# Side-chain changes in a minibinder for 8-oxo-dGTP diphosphatase

The target is 8-oxo-dGTP diphosphatase from Actinomycetota.

Target sequence: MTGVVVGAAIIRAGRVLAQQRSFPSECAGRWEFPGGRVEPGESERAAVVRECHEELGVAVSPGRLIGGDLPLANGMVLRVYTASLDDPASEPAAVEHRAVRWVAASELDELPWLDADLALLPDLRALLS

Starting binder sequence: NKNLTPRERKKEKKKFKIRKRTRAYQKDLDYFDQIEIFKEKKVEETKGSKEGEKAKEELRETKELREEAKKALDENLKELKEELEKI

Predicted complex (target, then binder):
């Protein structure tokens, strides 16, 4: 079984939602997108919806894949989808992460992103402009 | 879609909570796997140098932290399984 991890680039008003990791220590303070492993019998888009609900407490509608396949450990790949909030007034909450932040295109380079997520920044700049 | 009894519904809700918690801990370990691979590459790239000796130490430290996190996950999984098996 191929290992796929999905991520969500949730877009609102020209900004993308990012999460700040608290653990492990090598990643603490680094930023990433919400996401997790796709489970057996689950589509990638369903996994995006489930992970956003679990990690942020929000309902999202997934859009398109950006950035292609991003290599991860042990033959796993990261696949990141755009997403929009089903309720634009809902506010994402950091359930497991140190913080969440709505990041503008001009602010993307200010954050210490995890290495895997760095590869997405050009695609995100194009989306947010 | 299913007409679950109250008992069956309660069991499914508890099972969902256990799976959610397991996914959160597994995600942490997945990040350790990524960090180890990165540090293994650094050790290979700096082989035979002063930087290489530091890189080996950092890799060793990361493996120790990962092992501690794995033990914590396993204990949590045991506790969650015990909760699931209660009547």
């Amino acid at each position: 079984m191929t290992g796929v991890v999905v991520g969500a680039a949730i877009i609102r008003a020209g900004r993308v939602l990012a999460q700040q990791r608290s653990f492990p220590s090598e990643c603490a303070g680094r930023w990433e997108f919400p996401g997790g492993r796709v489970e057996p019998g689950e589509s990638e888009r369903a996994a995006v919806v489930r992970e956003c609900h679990e990690e942020l407490g929000v309902a999202v509608s997934p859009g398109r894949l950006i950035g292609g396949d991003l290599p991860l450990a042990n033959g796993m790949v990261l696949r990141v989808y755009t997403a929009s909030l089903d309720d634009p007034a809902s506010e994402p909450a950091a359930v497991e992460h140190r913080a969440v932040r709505w990041v503008a295109a001009s602010e993307l380079d200010e954050l210490p992103w995890l290495d895997a997520d760095l590869a997405l920044l050009p695609d995100l700049r194009a989306l947010l402009s | 879609n299913k007409n679950l009894t109250p008992r069956e519904r309660k069991k499914e809700k508890k099972k969902f909570k256990i799976r959610k918690r397991t996914r959160a801990y597994q995600k942490d370990l997945d990040y350790f796997d990524q960090i180890e691979i990165f540090k293994e590459k650094k050790v290979e790239e700096t082989k035979g140098s002063k930087e290489g000796e530091k890189a080996k130490e950092e890799l060793r430290e990361t493996k120790e932290l990962r092992e501690e996190a794995k033990k914590a996950l396993d204990e949590n999984l045991k506790e969650l399984k015990e909760e699931l098996e209660k009547i």

None of these binders has been made or tested, so all structures and binding effects are computed rather than measured.

## 1. p.Lys20Arg and p.Gln34Ile

Are p.Lys20Arg and p.Gln34Ile, made together in the binder's first helix, neutral for predicted binding?

Result: No, the pair is predicted to be detrimental. One change keeps a positive charge, while the other replaces an amide with a branched hydrocarbon. Neither design docks reliably, and the two effects cannot be separated. The starting design remains the parent, the best design so far, from which the next candidate is made.

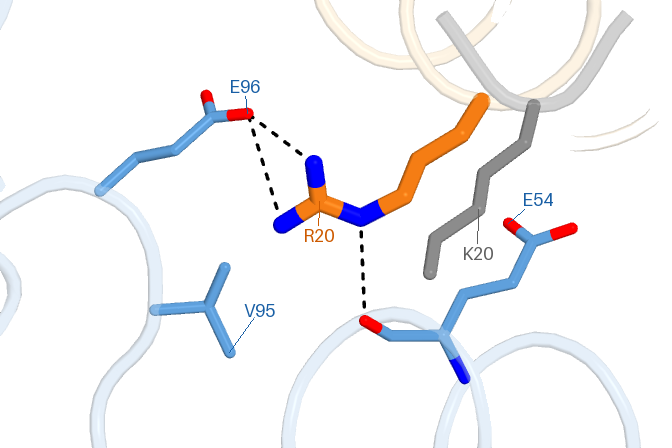
Binder change p.Lys20Arg, with the old side chain gray, the new one orange, and target Glu54, Val95 and Glu96 blue. These views use one predicted model apiece and draw its polar contacts as dashes; the description keeps to bonds found in a majority of the models.

## 2. p.Arg23His

If we make p.Arg23His in the first helix, do we lose predicted affinity?

Result: Yes, predicted affinity falls, and the parent stays. Histidine is shorter than arginine and mostly uncharged, so reach or charge may matter here, although there is no dependable pose to confirm it.

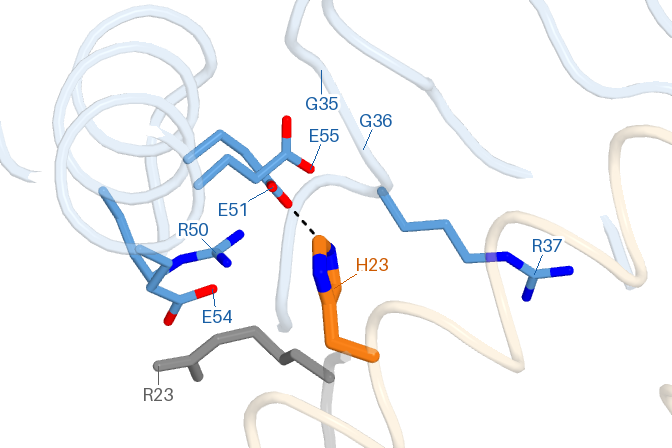
Binder change p.Arg23His, with target residues including Arg37, Arg50, Glu51 and Glu54.

## 3. p.Asp33Thr

Does computed binding rise after p.Asp33Thr in the first helix?

Result: No, computed binding falls, so the binder keeps Asp33. Threonine removes a negative charge and branches close to the backbone, which helices tend to disfavor. The docking is too uncertain to tie the loss to a contact.

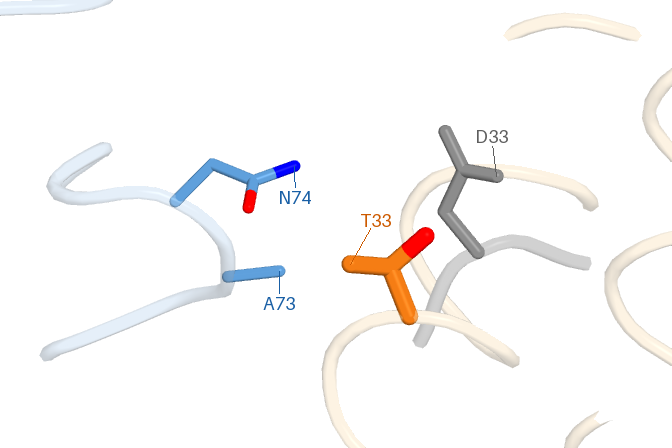
Binder change p.Asp33Thr, with target Ala73 and Asn74.

## 4. p.Asp30Glu and p.Phe32Trp

Would p.Asp30Glu with p.Phe32Trp, both in the first helix, be a gain or a loss for predicted binding?

Result: A predicted loss, and neither change is kept. Each enlarges a side chain while preserving its acidic or aromatic character. With no trustworthy placement on the target, it is unclear whether one or both are responsible.

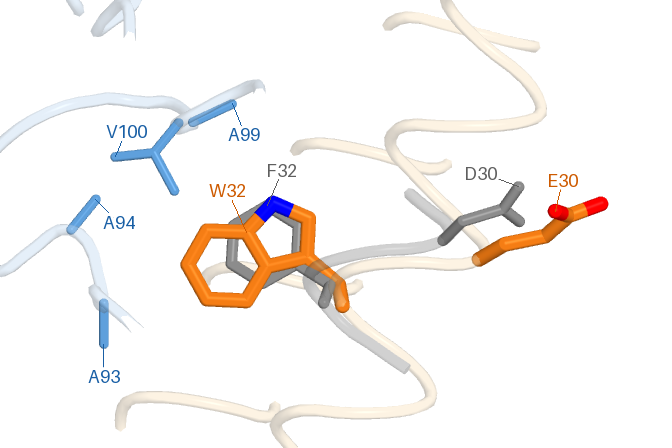
Changes p.Asp30Glu and p.Phe32Trp, with the old binder laid onto the new pose and target Ala93, Ala94, Ala99 and Val100 drawn.

## 5. p.Ala24Tyr

Which better describes the candidate with p.Ala24Tyr in the first helix: a stronger predicted binder than the parent, or a weaker one?

Result: A weaker one by prediction, so binder Ala24 stays. A small, helix-favoring residue gives way to a bulky ring that may be hard to accommodate, but the pose is too unsettled to show a clash.

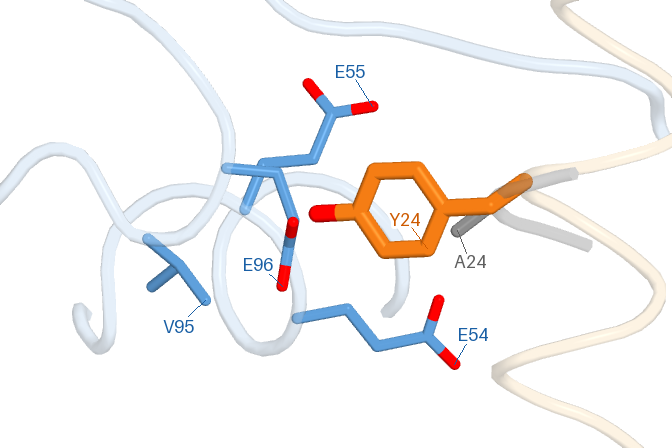
Binder change p.Ala24Tyr, with target Glu54, Glu55, Val95 and Glu96.

## 6. p.Gln34Phe

Can you tell whether p.Gln34Phe, in the first helix, improves or worsens modelled binding?

Result: It worsens modelled binding and is dropped. No reliable contacts explain this. Both candidates with a hydrophobic residue at binder position 34 fare worse, which hints that the polar amide is preferred, although isoleucine comes paired with another change.

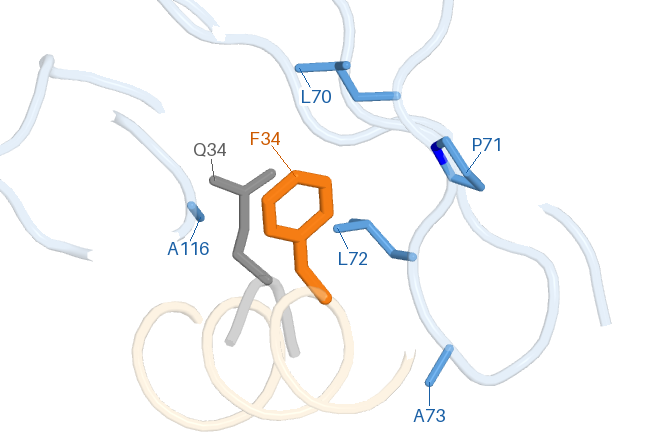
Change p.Gln34Phe, with the old binder laid onto the new pose and target Leu70, Pro71, Leu72, Ala73 and Ala116 drawn.

## 7. p.Lys27Asp and p.Phe32Trp

Is the first-helix combination of p.Lys27Asp and p.Phe32Trp neutral as far as predicted binding goes?

Result: No, it is predicted to be detrimental, and the parent stands. Reversing a charge could be costly against a target rich in acidic residues. Tryptophan at binder position 32 is also suspect, since it appears in candidate 4, but neither change is isolated and the docking remains uncertain.

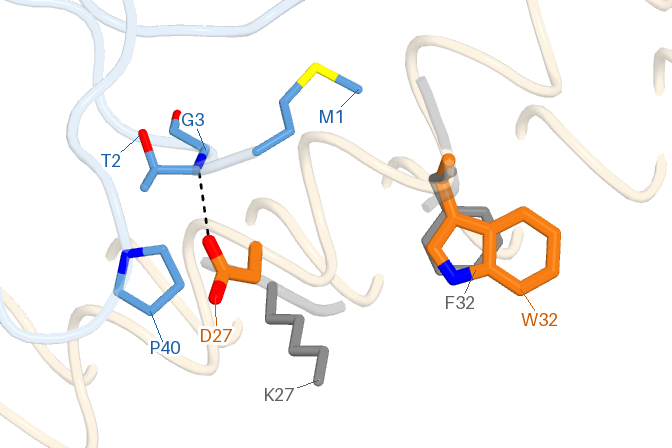
Changes p.Lys27Asp and p.Phe32Trp, with the old binder laid onto the new pose and target Met1, Thr2, Gly3 and Pro40 drawn.

## 8. p.Gln26Arg and p.Phe32His

If we make p.Gln26Arg and p.Phe32His in the first helix, do we lose computed affinity?

Result: Yes, computed affinity falls, and both are discarded. Arginine adds positive charge, while histidine offers a smaller, more polar ring than phenylalanine. Without a settled pose, contacts cannot say which matters.

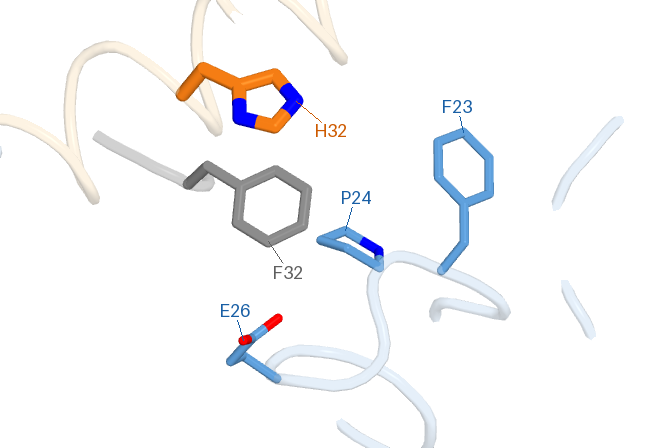
Binder change p.Phe32His, with target Phe23, Pro24 and Glu26.

## 9. p.Asp28Leu

Does predicted binding rise after p.Asp28Leu in the first helix?

Result: No, it is predicted to fall, and binder Asp28 is retained. Leucine generally suits a helix, so losing the carboxylate is a likelier cause than weakening the fold. That inference rests on chemistry, since neither design is placed with confidence.

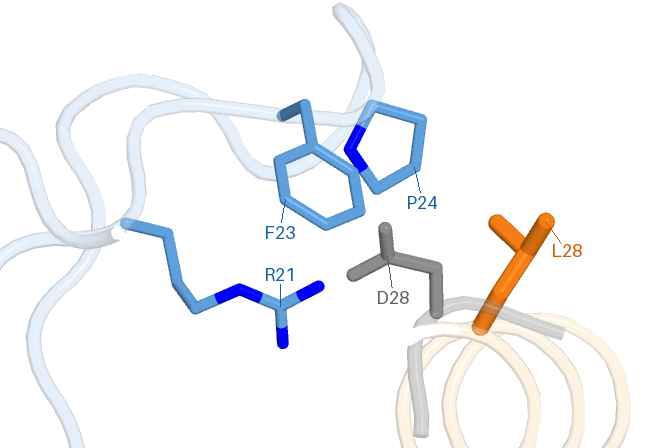
Binder change p.Asp28Leu, with target Arg21, Phe23 and Pro24.

## 10. p.Phe38Lys

Would p.Phe38Lys, in the first helix, be a gain or a loss for modelled binding?

Result: A large predicted gain, and this candidate becomes the parent. The binder now has a well-defined pose, in which its Lys38 forms a salt bridge with target Asp115. A flexible, positive side chain plausibly suits this acidic spot better than a rigid, hydrophobic ring. This comparison alone cannot distinguish the benefit of adding lysine from that of removing phenylalanine.

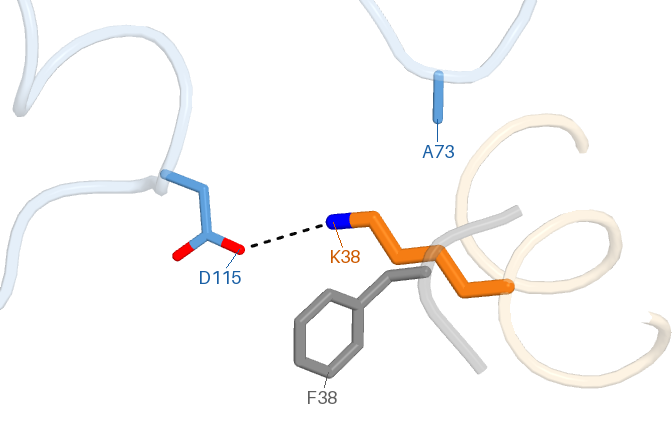
Binder change p.Phe38Lys, with target Ala73 and Asp115.

## 11. p.Ile37Asn

Is the candidate with p.Ile37Asn in the first helix expected to be a stronger binder than the parent, or a weaker one?

Result: A far weaker one by prediction, so the parent stays. Binder Ile37 rests against Asn74 in a target loop, whereas asparagine only grazes target Ala73. Binder Gln34 also loses its packing on target Asn74, and binder Thr62 its hydrogen bond to target Glu26. A new hydrogen bond from binder Asp33 to target Asn74 does not compensate, suggesting that isoleucine's nonpolar bulk helps seat the helix.

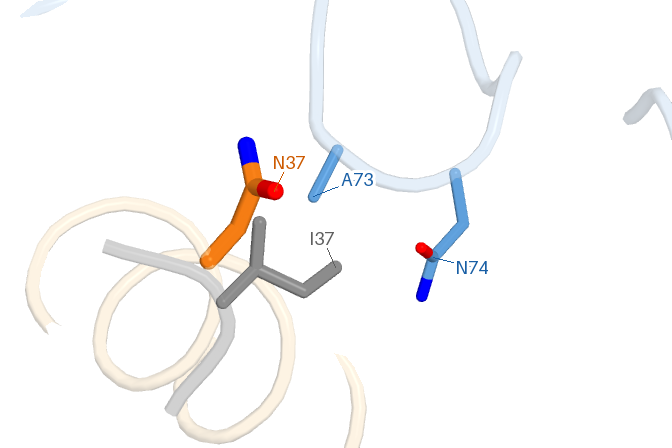
Binder change p.Ile37Asn, with target Ala73 and Asn74.

## 12. p.Phe16Met

Can you tell whether p.Phe16Met, in the first helix, improves or worsens predicted binding?

Result: Neither; the prediction looks neutral, and the parent is unchanged. Binder Phe16 lies against His53 and Glu54 on a target helix, while methionine finds no lasting partner. Packing of binder Ala24 on target Glu96 and of binder Tyr31 on target Glu32 also disappears, so these contacts seem to contribute little.

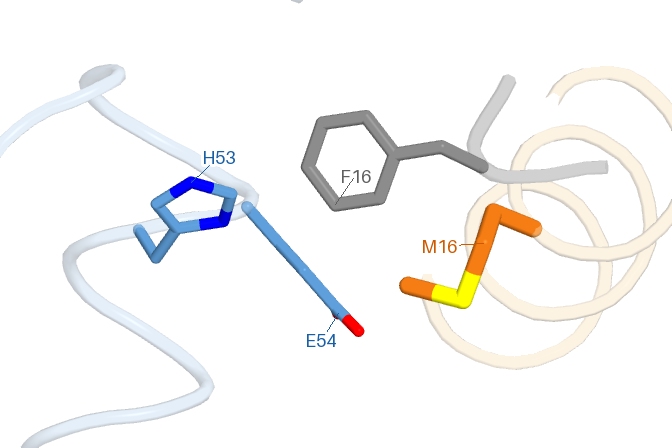
Binder change p.Phe16Met, with target His53 and Glu54.

## 13. p.Lys38Val

Is p.Lys38Val, in the first helix, a neutral change for computed binding?

Result: Yes, it is computed to be about neutral, and binder Lys38 stays. Valine gives up the salt bridge to target Asp115 and only brushes target Ala73. The large gain in candidate 10 therefore probably owes more to removing phenylalanine than to pairing charges.

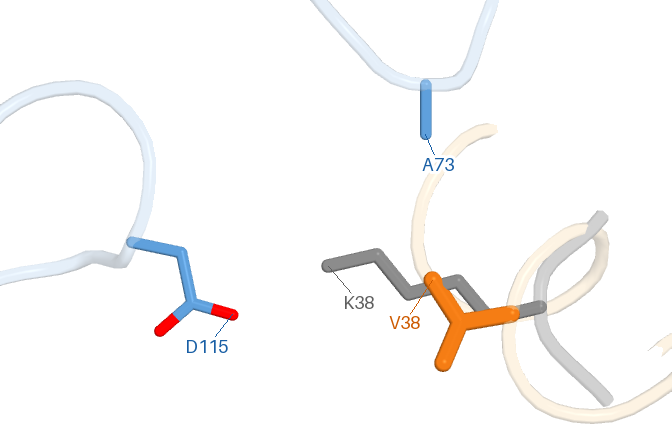
Binder change p.Lys38Val, with target Ala73 and Asp115.

## 14. p.Asp28Trp

If we make p.Asp28Trp in the first helix, do we lose predicted affinity?

Result: Yes, predicted affinity falls sharply, and the change is rejected. Binder Asp28 forms a salt bridge with target Arg21 and sits against target Phe23. With tryptophan, the binder no longer docks convincingly. Since leucine also does worse here, the position appears to need a small acidic group facing the target's arginine.

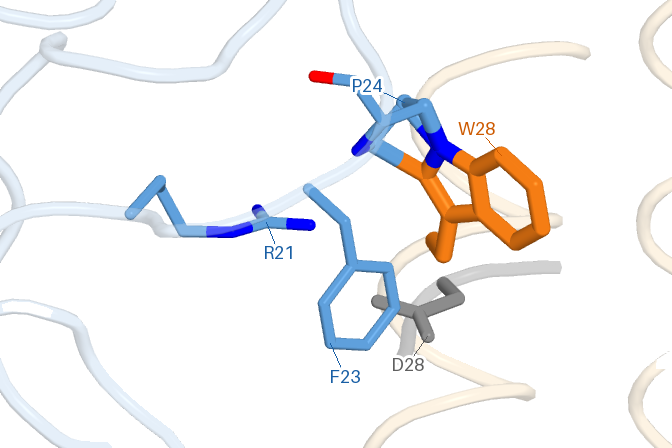
Binder change p.Asp28Trp, with target Arg21, Phe23 and Pro24.

## 15. p.Lys20Arg and p.Leu65Glu

Does modelled binding rise after p.Lys20Arg in the first helix together with p.Leu65Glu in the second?

Result: Yes, modelled binding rises, and this candidate becomes the parent. Binder Lys20 leans on target Glu54. Arginine keeps that contact, extends it to target Val95 and Glu96, and forms a salt bridge with the latter. Binder Leu65 hardly reaches target Ser25, whereas glutamate lies along target Phe23, Pro24 and Ser25, hydrogen bonding to the serine's backbone and side chain.

Meanwhile, binder Gln26 loses its packing on target Arg37, and binder Thr62 its hydrogen bond to target Glu26. The new polar contacts plausibly outweigh these losses, but neither change can be credited alone: p.Lys20Arg also appears in the losing pair of candidate 1.

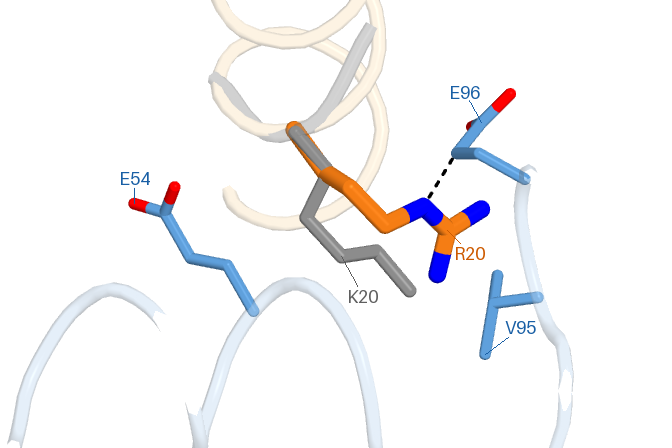
Binder change p.Lys20Arg, with target Glu54, Val95 and Glu96.

## 16. p.Tyr31Leu

Would p.Tyr31Leu, in the first helix, be a gain or a loss for predicted binding?

Result: Neither; predicted binding is about the same, and binder Tyr31 stays. Leucine preserves tyrosine's packing against target Arg21, Pro24 and Cys27, but loses target Leu114 and Glu32, including the hydrogen bond to that glutamate. Binder Gln26 now meets target Arg37, and binder Lys27 settles against target Gly35 and Gly36. The retained packing may suffice, or the new contacts may compensate.

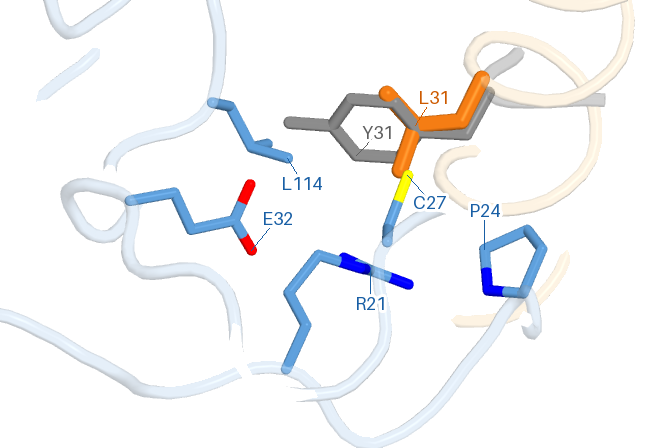
Binder change p.Tyr31Leu, with target Arg21, Pro24, Cys27, Glu32 and Leu114.

## 17. p.Lys38Arg

Which better describes the candidate with p.Lys38Arg in the first helix: a stronger predicted binder than the parent, or a weaker one?

Result: Neither; it is predicted to bind about equally and is not adopted. Although still positive, arginine loses the salt bridge to target Asp115 and makes no consistent contact, while binder Gln26 regains its packing on target Arg37. As with valine, the bridge looks dispensable.

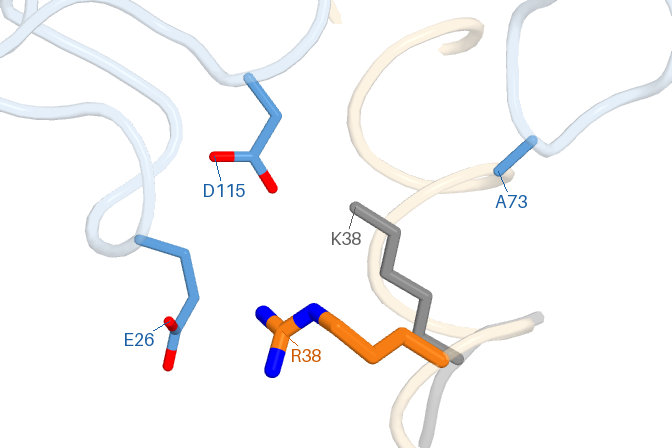
Binder change p.Lys38Arg, with target Glu26, Ala73 and Asp115.

## 18. p.Ala24Lys

Can you tell whether p.Ala24Lys, in the first helix, improves or worsens computed binding?

Result: Neither; computed binding is about level, and the parent stands. Like alanine, lysine rests against target Glu96, but it also brings its positive charge near target Arg21. Attraction and repulsion may roughly cancel, and its flexible chain may fit more easily than the tyrosine of candidate 5.

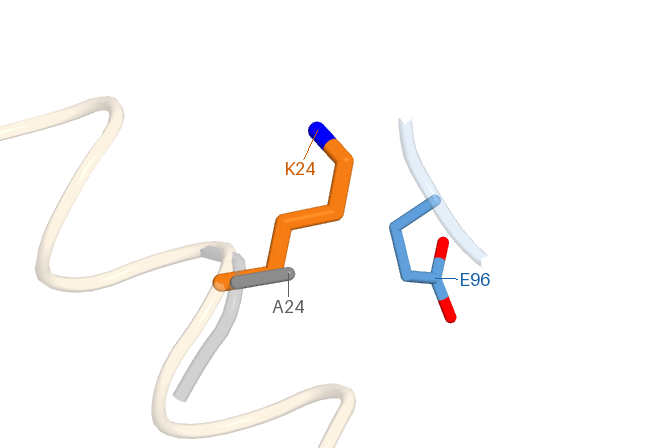
Binder change p.Ala24Lys, with target Glu96.

## The best design and what the target favors

Candidate 15 is the best overall, carrying p.Lys20Arg, p.Phe38Lys and p.Leu65Glu. It is predicted to bind far better than the start, through a confidently modelled interface.

Final binder sequence: NKNLTPRERKKEKKKFKIRRRTRAYQKDLDYFDQIEIKKEKKVEETKGSKEGEKAKEELRETKEEREEAKKALDENLKELKEELEKI

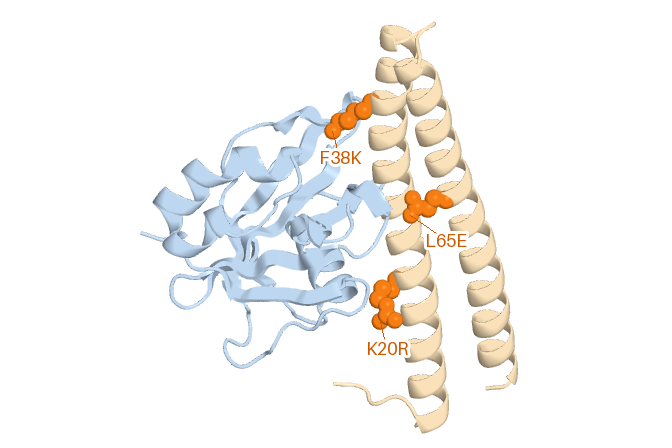
The whole final complex, with the target pale blue, the binder pale orange and the side chains that differ from the start as orange spheres.

The predictions favor a long first helix that matches the target's charges and packs against its loops. The clearest preferences are a small acid at binder position 28, facing target Arg21, and a hydrophobic side chain at position 37, against target Asn74. Binder Arg20 and Glu65 are favored as a pair, reaching target Glu96 and Ser25 respectively.

In the final model, salt bridges also link binder Arg23 to target Glu39 and Glu54, binder Lys27 to target Glu32 and Glu55, and binder Asp30 to target Arg37. Binder Phe32 covers target Phe23 and Pro24, and binder Gln34 meets target Ala73 and Asn74. The predictions support keeping these residues, though the evidence comes from uncertain poses and often from paired changes.

There is more freedom elsewhere in the binder: methionine at 16, lysine at 24, leucine at 31, and valine or arginine at 38 each leave predicted binding about level. The predictions argue most strongly against phenylalanine at 38, tryptophan at 28 and asparagine at 37, and they also disfavor histidine at 23, tyrosine at 24, leucine at 28, threonine at 33 and phenylalanine at 34.